# Nanobody replacements against a Sporosarcina DUF4351 protein

The target was a DUF4351 domain-containing protein from Sporosarcina.

Target sequence: MTLADQWREEGLQKGIEKGKQIGKEEALAEVAANQLTERFGKLPVDIKDAIMRADSIALGLLLSNIFRYESVEDVWKYIQ

Starting nanobody, numbered sequentially: EVQLVESGGGLVQAGGSLRLSCVASGITVSDGFLAWYRQPPGNERDWVATILDEHIFYADSVKGRFTVSRDNAKNTLYLQMNSLEPEDTATYYCWDVLNNIWGQGTLVTVSS

Predicted starting complex, target first:
């Protein structure tokens, strides 16, 4: 394996990893929006927008705690 | 198809320990977004812990007493429960958050 081959392989690996992260965040955002809508009804626009901008850790904590929420406004504890 | 099967529940005295297992099929635990939940008798489900990538989060009520881990070779998620209290009595569920799949649960009873 040449040095150029090694650099190409490393670049491909980084691209695959970034794609997985983006797809995971999109999936988490969709799941969060759907579950919150199911539980609380139509989401305020600001909350929907914040969900779509949140990273995977914020969405993970938001979803992990969903059964503790008394209102949709409780999501603000985890997202901005 | 995704399936999650919990095991390891049982009767234990207060102060004791148990380890729960959640065996997955149809997904890979190492890549999963998985959580432990519990449902005390006659109550709503309550969050226990979550593993997402290399991050593990715990509910305040179990922090320091419960530990989540994975065995990727066995495709299994574990919940080590130490210093158990009667308030920990519940059916414990493994939850695949992304696919919205739940296991059947395993009953833990902590006697005083």
């Amino acid at each position: 394996m040449t040095l150029a081959d090694q650099w190409r392989e490393e670049g491909l690996q980084k691209g695959i990893e970034k794609g997985k992260q983006i797809g995971k965040e999109e999936a988490l955002a969709e799941v969060a929006a759907n579950q919150l809508t199911e539980r609380f009804g139509k989401l305020p626009v600001d909350i929907k927008d914040a969900i779509m901008r949140a990273d995977s850790i914020a969405l993970g904590l938001l979803l992990s705690n969903i059964f503790r929420y008394e209102s949709v406004e409780d999501v603000w504890k985890y997202i901005q | 198809e995704v399936q999650l099967v919990e095991s390891g529940g049982g009767l234990v005295q207060a102060g004791g320990s148990l380890r729960l297992s959640c065996v997955a099929s149809g997904i890979t635990v190492s890549d999963g977004f998985l959580a432990w939940y519990r449902q005390p008798p006659g109550n709503e489900r309550d969050w226990v812990a979550t593993i997402l990538d290399e991050h593990i989060f715990y509910a305040d009520s179990v922090k320091g007493r419960f530990t989540v881990s994975r065995d990727n070779a066995k495709n299994t998620l574990y919940l080590q429960m130490n210093s158990l209290e009667p308030e920990d009595t519940a059916t414990y569920y493994c939850w695949d958050v992304l696919n919205n799949i739940w296991g059947q649960g395993t009953l833990v009873t902590v006697s005083s």

All structures and binding changes were computed predictions, not laboratory measurements.

## Trial 1: D to E at position 53

The replacement lengthened D53 in CDR2, which formed a salt bridge with target K24. Predicted binding was unchanged, and the starting design remained the parent sequence. E53 kept the bridge and also packed against K24, so either acid seemed able to reach the lysine.

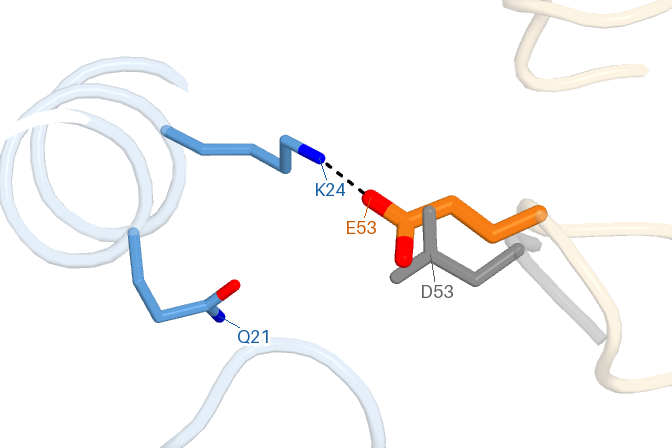
D to E at position 53 near target Q21 and K24, with the old side chain gray, the new one orange and target residues blue. Here and below, any dashes link polar atoms that lie close in one sampled model; the text follows the consensus of the predictions, so the two can differ.

## Trial 2: F to L at position 33, N to G at position 100

Smaller residues replaced F33 in CDR1, which lay against target L28, G60 and L63, and N100 in CDR3, which grazed target Q35. The pair left predicted binding unchanged and was dropped. L33 no longer reached L28, and G100 made no lasting contact. New packing by binder T50 and L52 may have compensated.

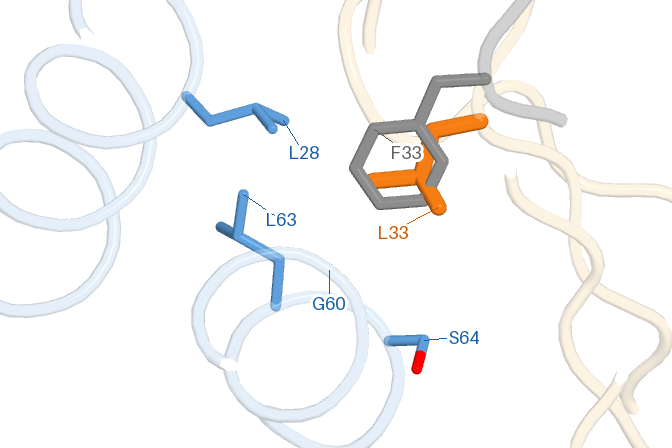
F to L at position 33, with target L28, G60, L63 and S64.

## Trial 3: F to L at position 33, D to N at position 53, L to I at position 98

This trial removed the F33 ring and the charge facing target K24, and reshaped L98 in CDR3, which touched target L28. Predicted binding stayed about the same, and the parent sequence stood. I98 still met L28, but L33 did not, and N53 lost the salt bridge, which appeared dispensable in this setting.

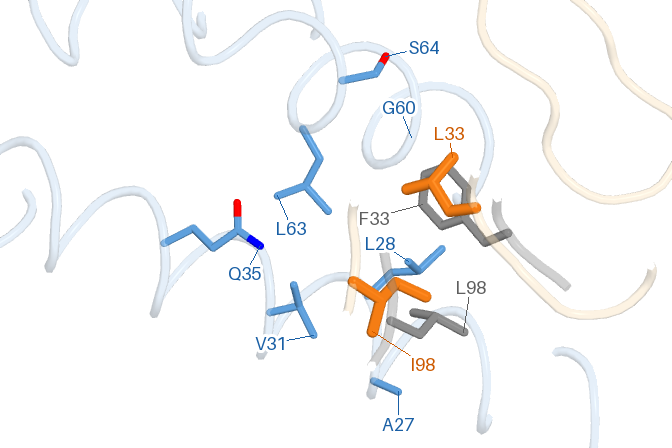
F to L at position 33 and L to I at position 98, near target L28, V31 and L63.

## Trial 4: L to Y at position 52, D to Q at position 53, H to E at position 55

All three replacements fell in CDR2, where L52 brushed target K24, S56, I57 and G60, D53 paired with K24, and H55 rested on I57. Predicted binding was greatly reduced, and the set was discarded. The variant could not be placed reliably on the target, so contacts offered no explanation.

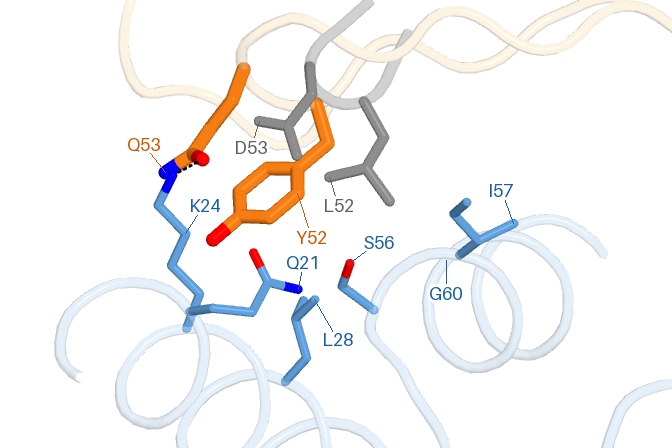
L to Y at position 52 and D to Q at position 53, near target K24, S56 and I57.

## Trial 5: T to V at position 50, L to D at position 98

Valine replaced T50 in CDR2, which hydrogen-bonded to target S64, and aspartate replaced L98 beside target L28. The pair sharply reduced predicted binding and was dropped. The pose was uncertain, but losing the hydroxyl or putting a charge against a leucine could each have been costly.

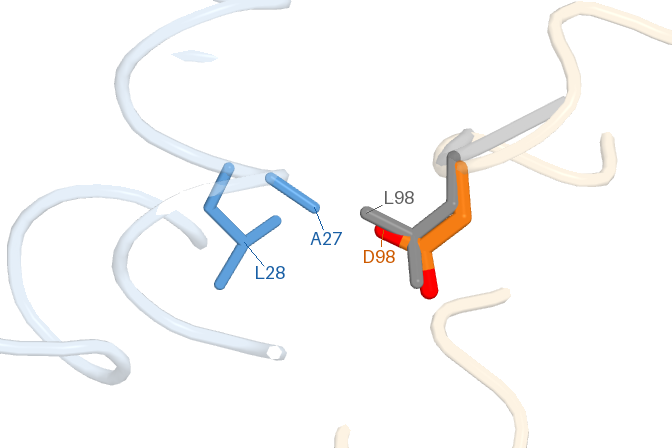
L to D at position 98, overlaid on the parent's pose near target A27 and L28.

## Trial 6: T to L at position 50, F to I at position 57, W to Q at position 95

Along with the T50 hydroxyl, this trial removed two rings: F57 in CDR2, which covered target I57 and L61, and W95 in CDR3, which met target F67. Predicted binding was reduced, so the parent sequence stayed. No dependable pose emerged, and any of the three losses might have contributed.

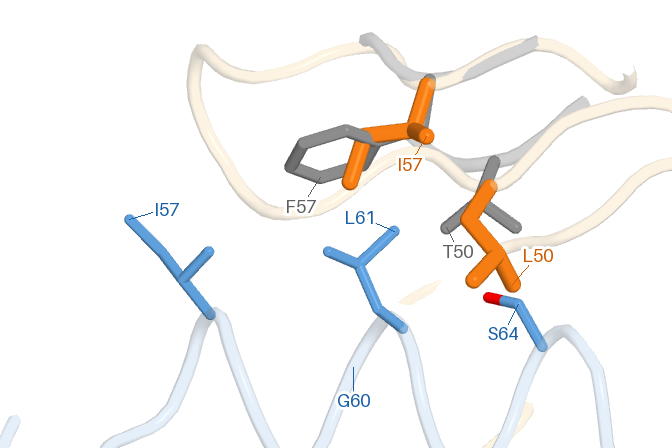
F to I at position 57 and T to L at position 50, overlaid on the parent's pose near target I57, L61 and S64.

## Trial 7: L to W at position 52

A large ring replaced L52, which only skimmed target K24, S56, I57 and G60. Predicted binding was unchanged, and the replacement was not kept. W52 settled against I57 and G60, where extra packing apparently added little.

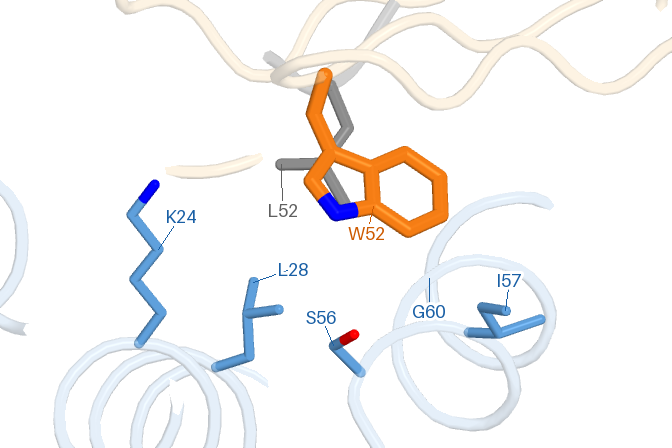
L to W at position 52, with target K24, L28, S56, I57 and G60.

## Trial 8: D to N at position 31, F to V at position 33

Both replacements were in CDR1, where D31 grazed target K24 and F33 spanned target L28, G60 and L63. With predicted binding unchanged, neither was retained. V33 reached only L28, while N31 gained a backbone hydrogen bond with K24 that may have offset the lost packing.

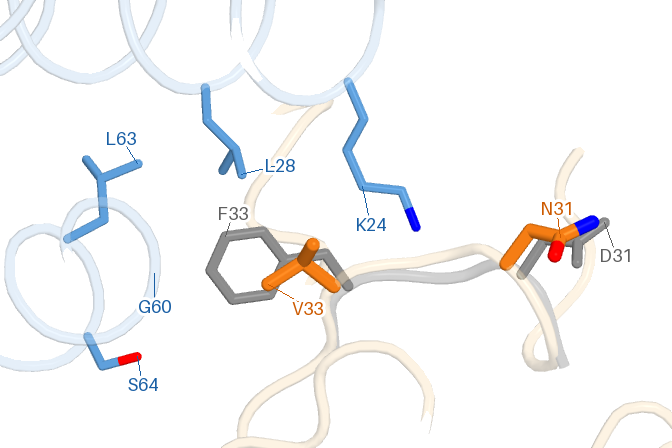
F to V at position 33 and D to N at position 31, near target K24, L28 and L63.

## Trial 9: L to W at position 52, V to A at position 97, L to G at position 98

Tryptophan again replaced the loosely engaged L52, while CDR3 was trimmed at V97, which touched target L63, and L98, which touched target L28. Predicted binding was greatly improved, and this variant became the parent sequence.

W52 now lay against target K24, L28 and S56. A97 kept L63 and made a backbone hydrogen bond with target Q35, which binder W95 and N100 also packed against. Because W52 alone had been neutral, the CDR3 replacements probably mattered, perhaps by freeing L28 for the ring and letting the loop settle near Q35.

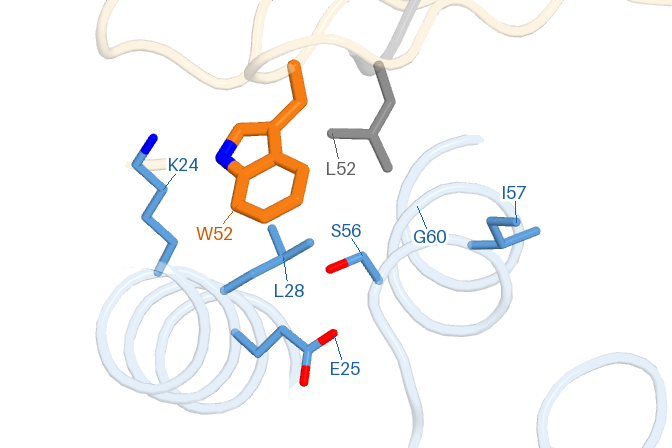
L to W at position 52, near target K24, L28 and S56.

## Trial 10: F to L at position 33

Leucine replaced F33, which still contacted target L28, G60 and L63. Predicted binding was strongly reduced, so F33 stayed. L33 missed G60, binder W95 and A97 lost L63, and W95 also lost target Q35. Leucine had been tolerated in earlier combinations, suggesting that the rearranged interface depended more on the ring.

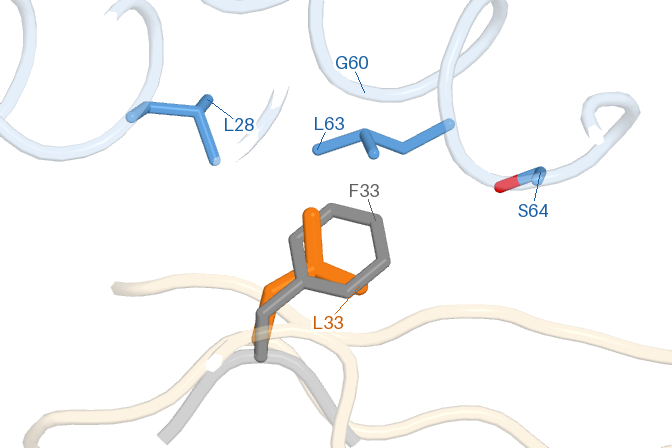
F to L at position 33, beside target L28, G60, L63 and S64.

## Trial 11: T to S at position 50

This replacement removed a methyl group from T50, the hydrogen-bond partner of target S64. It improved predicted binding and entered the parent sequence. S50 kept the bond, framework W47 added another to S64, and binder H55 regained target I57, although some packing on target S56 and L63 was lost. The smaller residue probably allowed a better fit around S64.

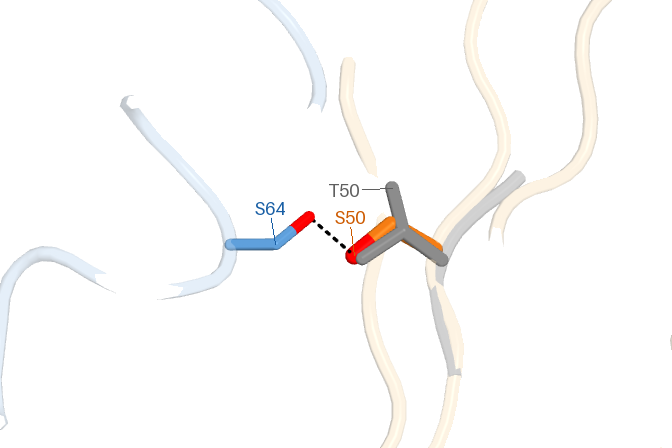
T to S at position 50, with target S64.

## Trial 12: S to L at position 50, D to E at position 53

Longer side chains replaced S50, bonded to target S64, and D53, paired with target K24. Predicted binding was greatly reduced, and both were discarded. There was no reliable pose. Since E53 had been neutral earlier, the likelier cause was a bulky leucine unable to hydrogen-bond to S64.

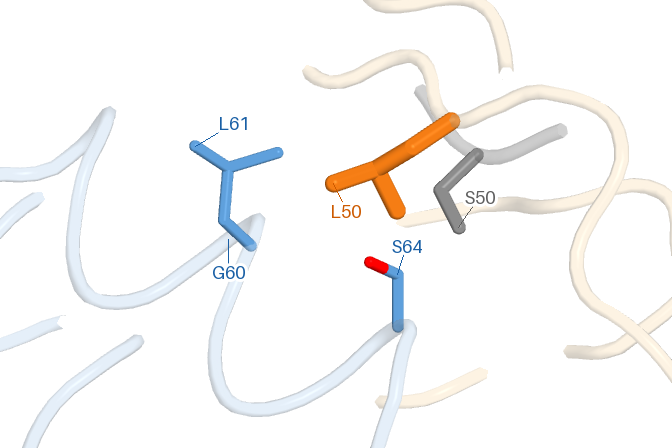
S to L at position 50, with target G60, L61 and S64.

## Trial 13: F to Y at position 33

A hydroxyl was added to the F33 ring, which sat on target L28, G60 and L63. The result was much reduced predicted binding, and F33 was retained. Y33 kept the packing and hydrogen-bonded to target G60 and S64, but binder W47 lost its bond to S64 and N100 left target Q35. The new bonds may have displaced a more favorable arrangement.

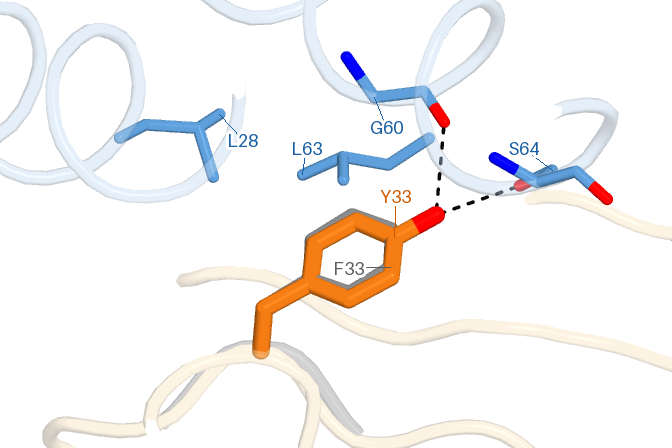
F to Y at position 33, with target L28, G60, L63 and S64.

## Trial 14: F to I at position 33, S to Q at position 50, F to L at position 57

The replaced residues shared one target helix: F33 met G60 and L63, S50 bonded to S64, and F57 covered I57, G60 and L61. Predicted binding was sharply reduced, and the set was dropped. With no trustworthy pose, the loss of two rings could not be separated from possible crowding at position 50.

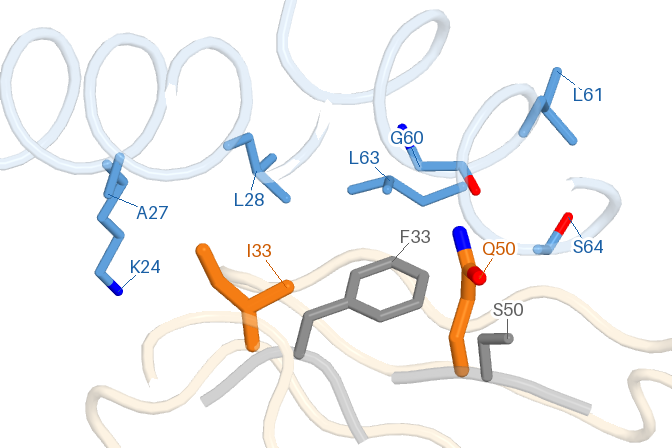
F to I at position 33 and S to Q at position 50, near target L28, G60, L63 and S64.

## Trial 15: E to Y at position 54, G to Y at position 98

Tyrosines replaced E54 in CDR2, which had no stable target contact, and G98, which brushed target V31. Predicted binding was unchanged, and the parent sequence stood. Y54 stayed unengaged, while Y98 packed against target A27 and V31. Position 98 evidently had room for a ring, so small size there was unlikely to explain trial 9.

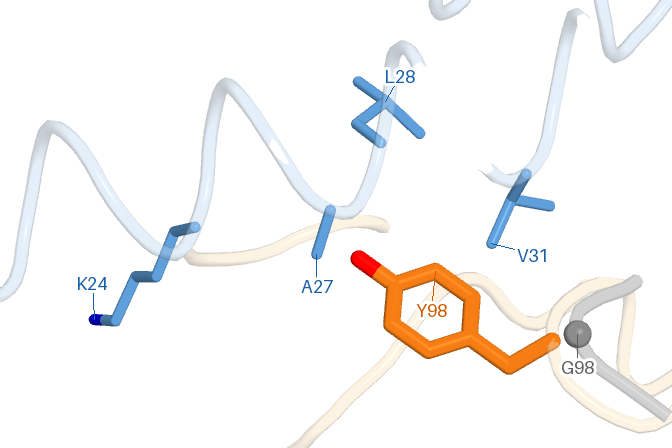
G to Y at position 98, with target K24, A27, L28 and V31.

## Trial 16: W to L at position 52

W52, resting on target K24 and L28, was returned to leucine. This greatly reduced predicted binding, so W52 stayed. L52 touched target L28 and S56 but no longer packed against K24, and binder W47 lost its bond to target S64. The broad ring, neutral in the starting design, seemed to matter once it could span the lysine's carbon chain and L28.

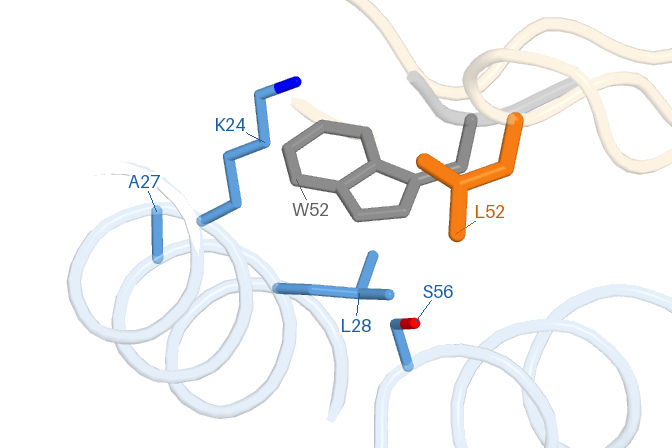
W to L at position 52, with target K24, A27, L28 and S56.

## Trial 17: F to M at position 33

Flexible methionine replaced the ring lying on target L28, G60 and L63. Predicted binding was strongly reduced, and the replacement was discarded. M33 kept all three partners and added target S64, so contacts did not explain the result. A flat, rigid ring may simply have fitted better.

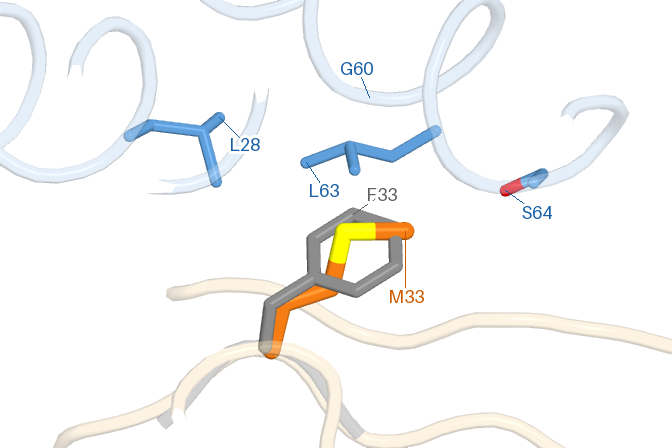
F to M at position 33, with target L28, G60, L63 and S64.

## Trial 18: F to Y at position 57, N to S at position 100

Hydroxyl-bearing residues replaced F57, which covered target I57, G60 and L61, and N100, which leaned on target Q35. Predicted binding was improved, and both were kept. Y57 preserved the packing and reached target S56, hydrogen-bonding to its backbone, while S100 bonded to target Q35 and E38. Either set of new bonds, or both, could have produced the gain.

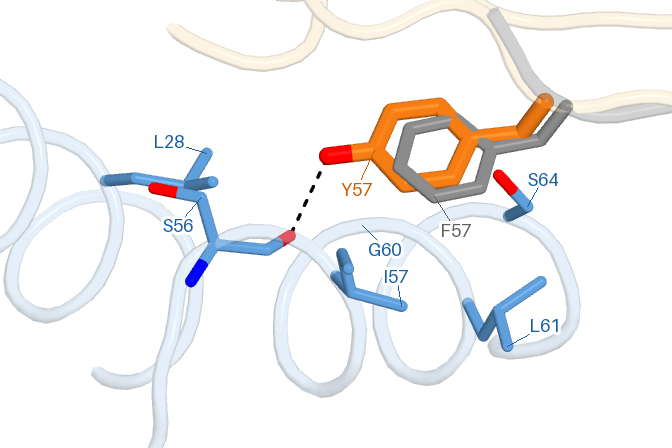
F to Y at position 57, near target S56, I57, G60 and L61.

## Final design

The best design came from trial 18 and carried S50, W52, Y57, A97, G98 and S100. Its predicted binding was greatly improved over the start, and its interface was modelled with confidence.

Final sequence: EVQLVESGGGLVQAGGSLRLSCVASGITVSDGFLAWYRQPPGNERDWVASIWDEHIYYADSVKGRFTVSRDNAKNTLYLQMNSLEPEDTATYYCWDAGNSIWGQGTLVTVSS

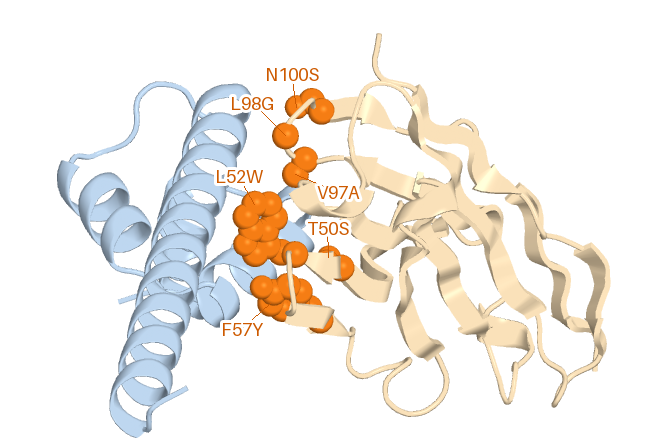
The final complex, with the target pale blue, the binder pale orange and side chains differing from the start as orange spheres.

## What this target wanted from a binder

The predictions favored aromatic rings against the target's helices: binder F33 on L28, G60 and L63, binder W52 on K24, A27 and L28, and binder Y57 on S56, I57, G60 and L61. Binder Y37, W95 and W102 packed around target F67.

They also favored small residues at two polar sites. Binder S50 shared target S64 with W47, while A97 and S100, each introduced alongside other replacements, hydrogen-bonded to target Q35. Binder D46 and D53 paired with target R68 and K24, though the second bridge seemed dispensable early on.

Once CDR3 had been remodelled, the predictions argued against L, M or Y at position 33 and against leucine at position 52. Every variant without a hydroxyl at position 50 also fared worse, although each carried other replacements. Extra contacts alone were a poor guide, and a replacement that was neutral in one parent sequence could matter greatly in another.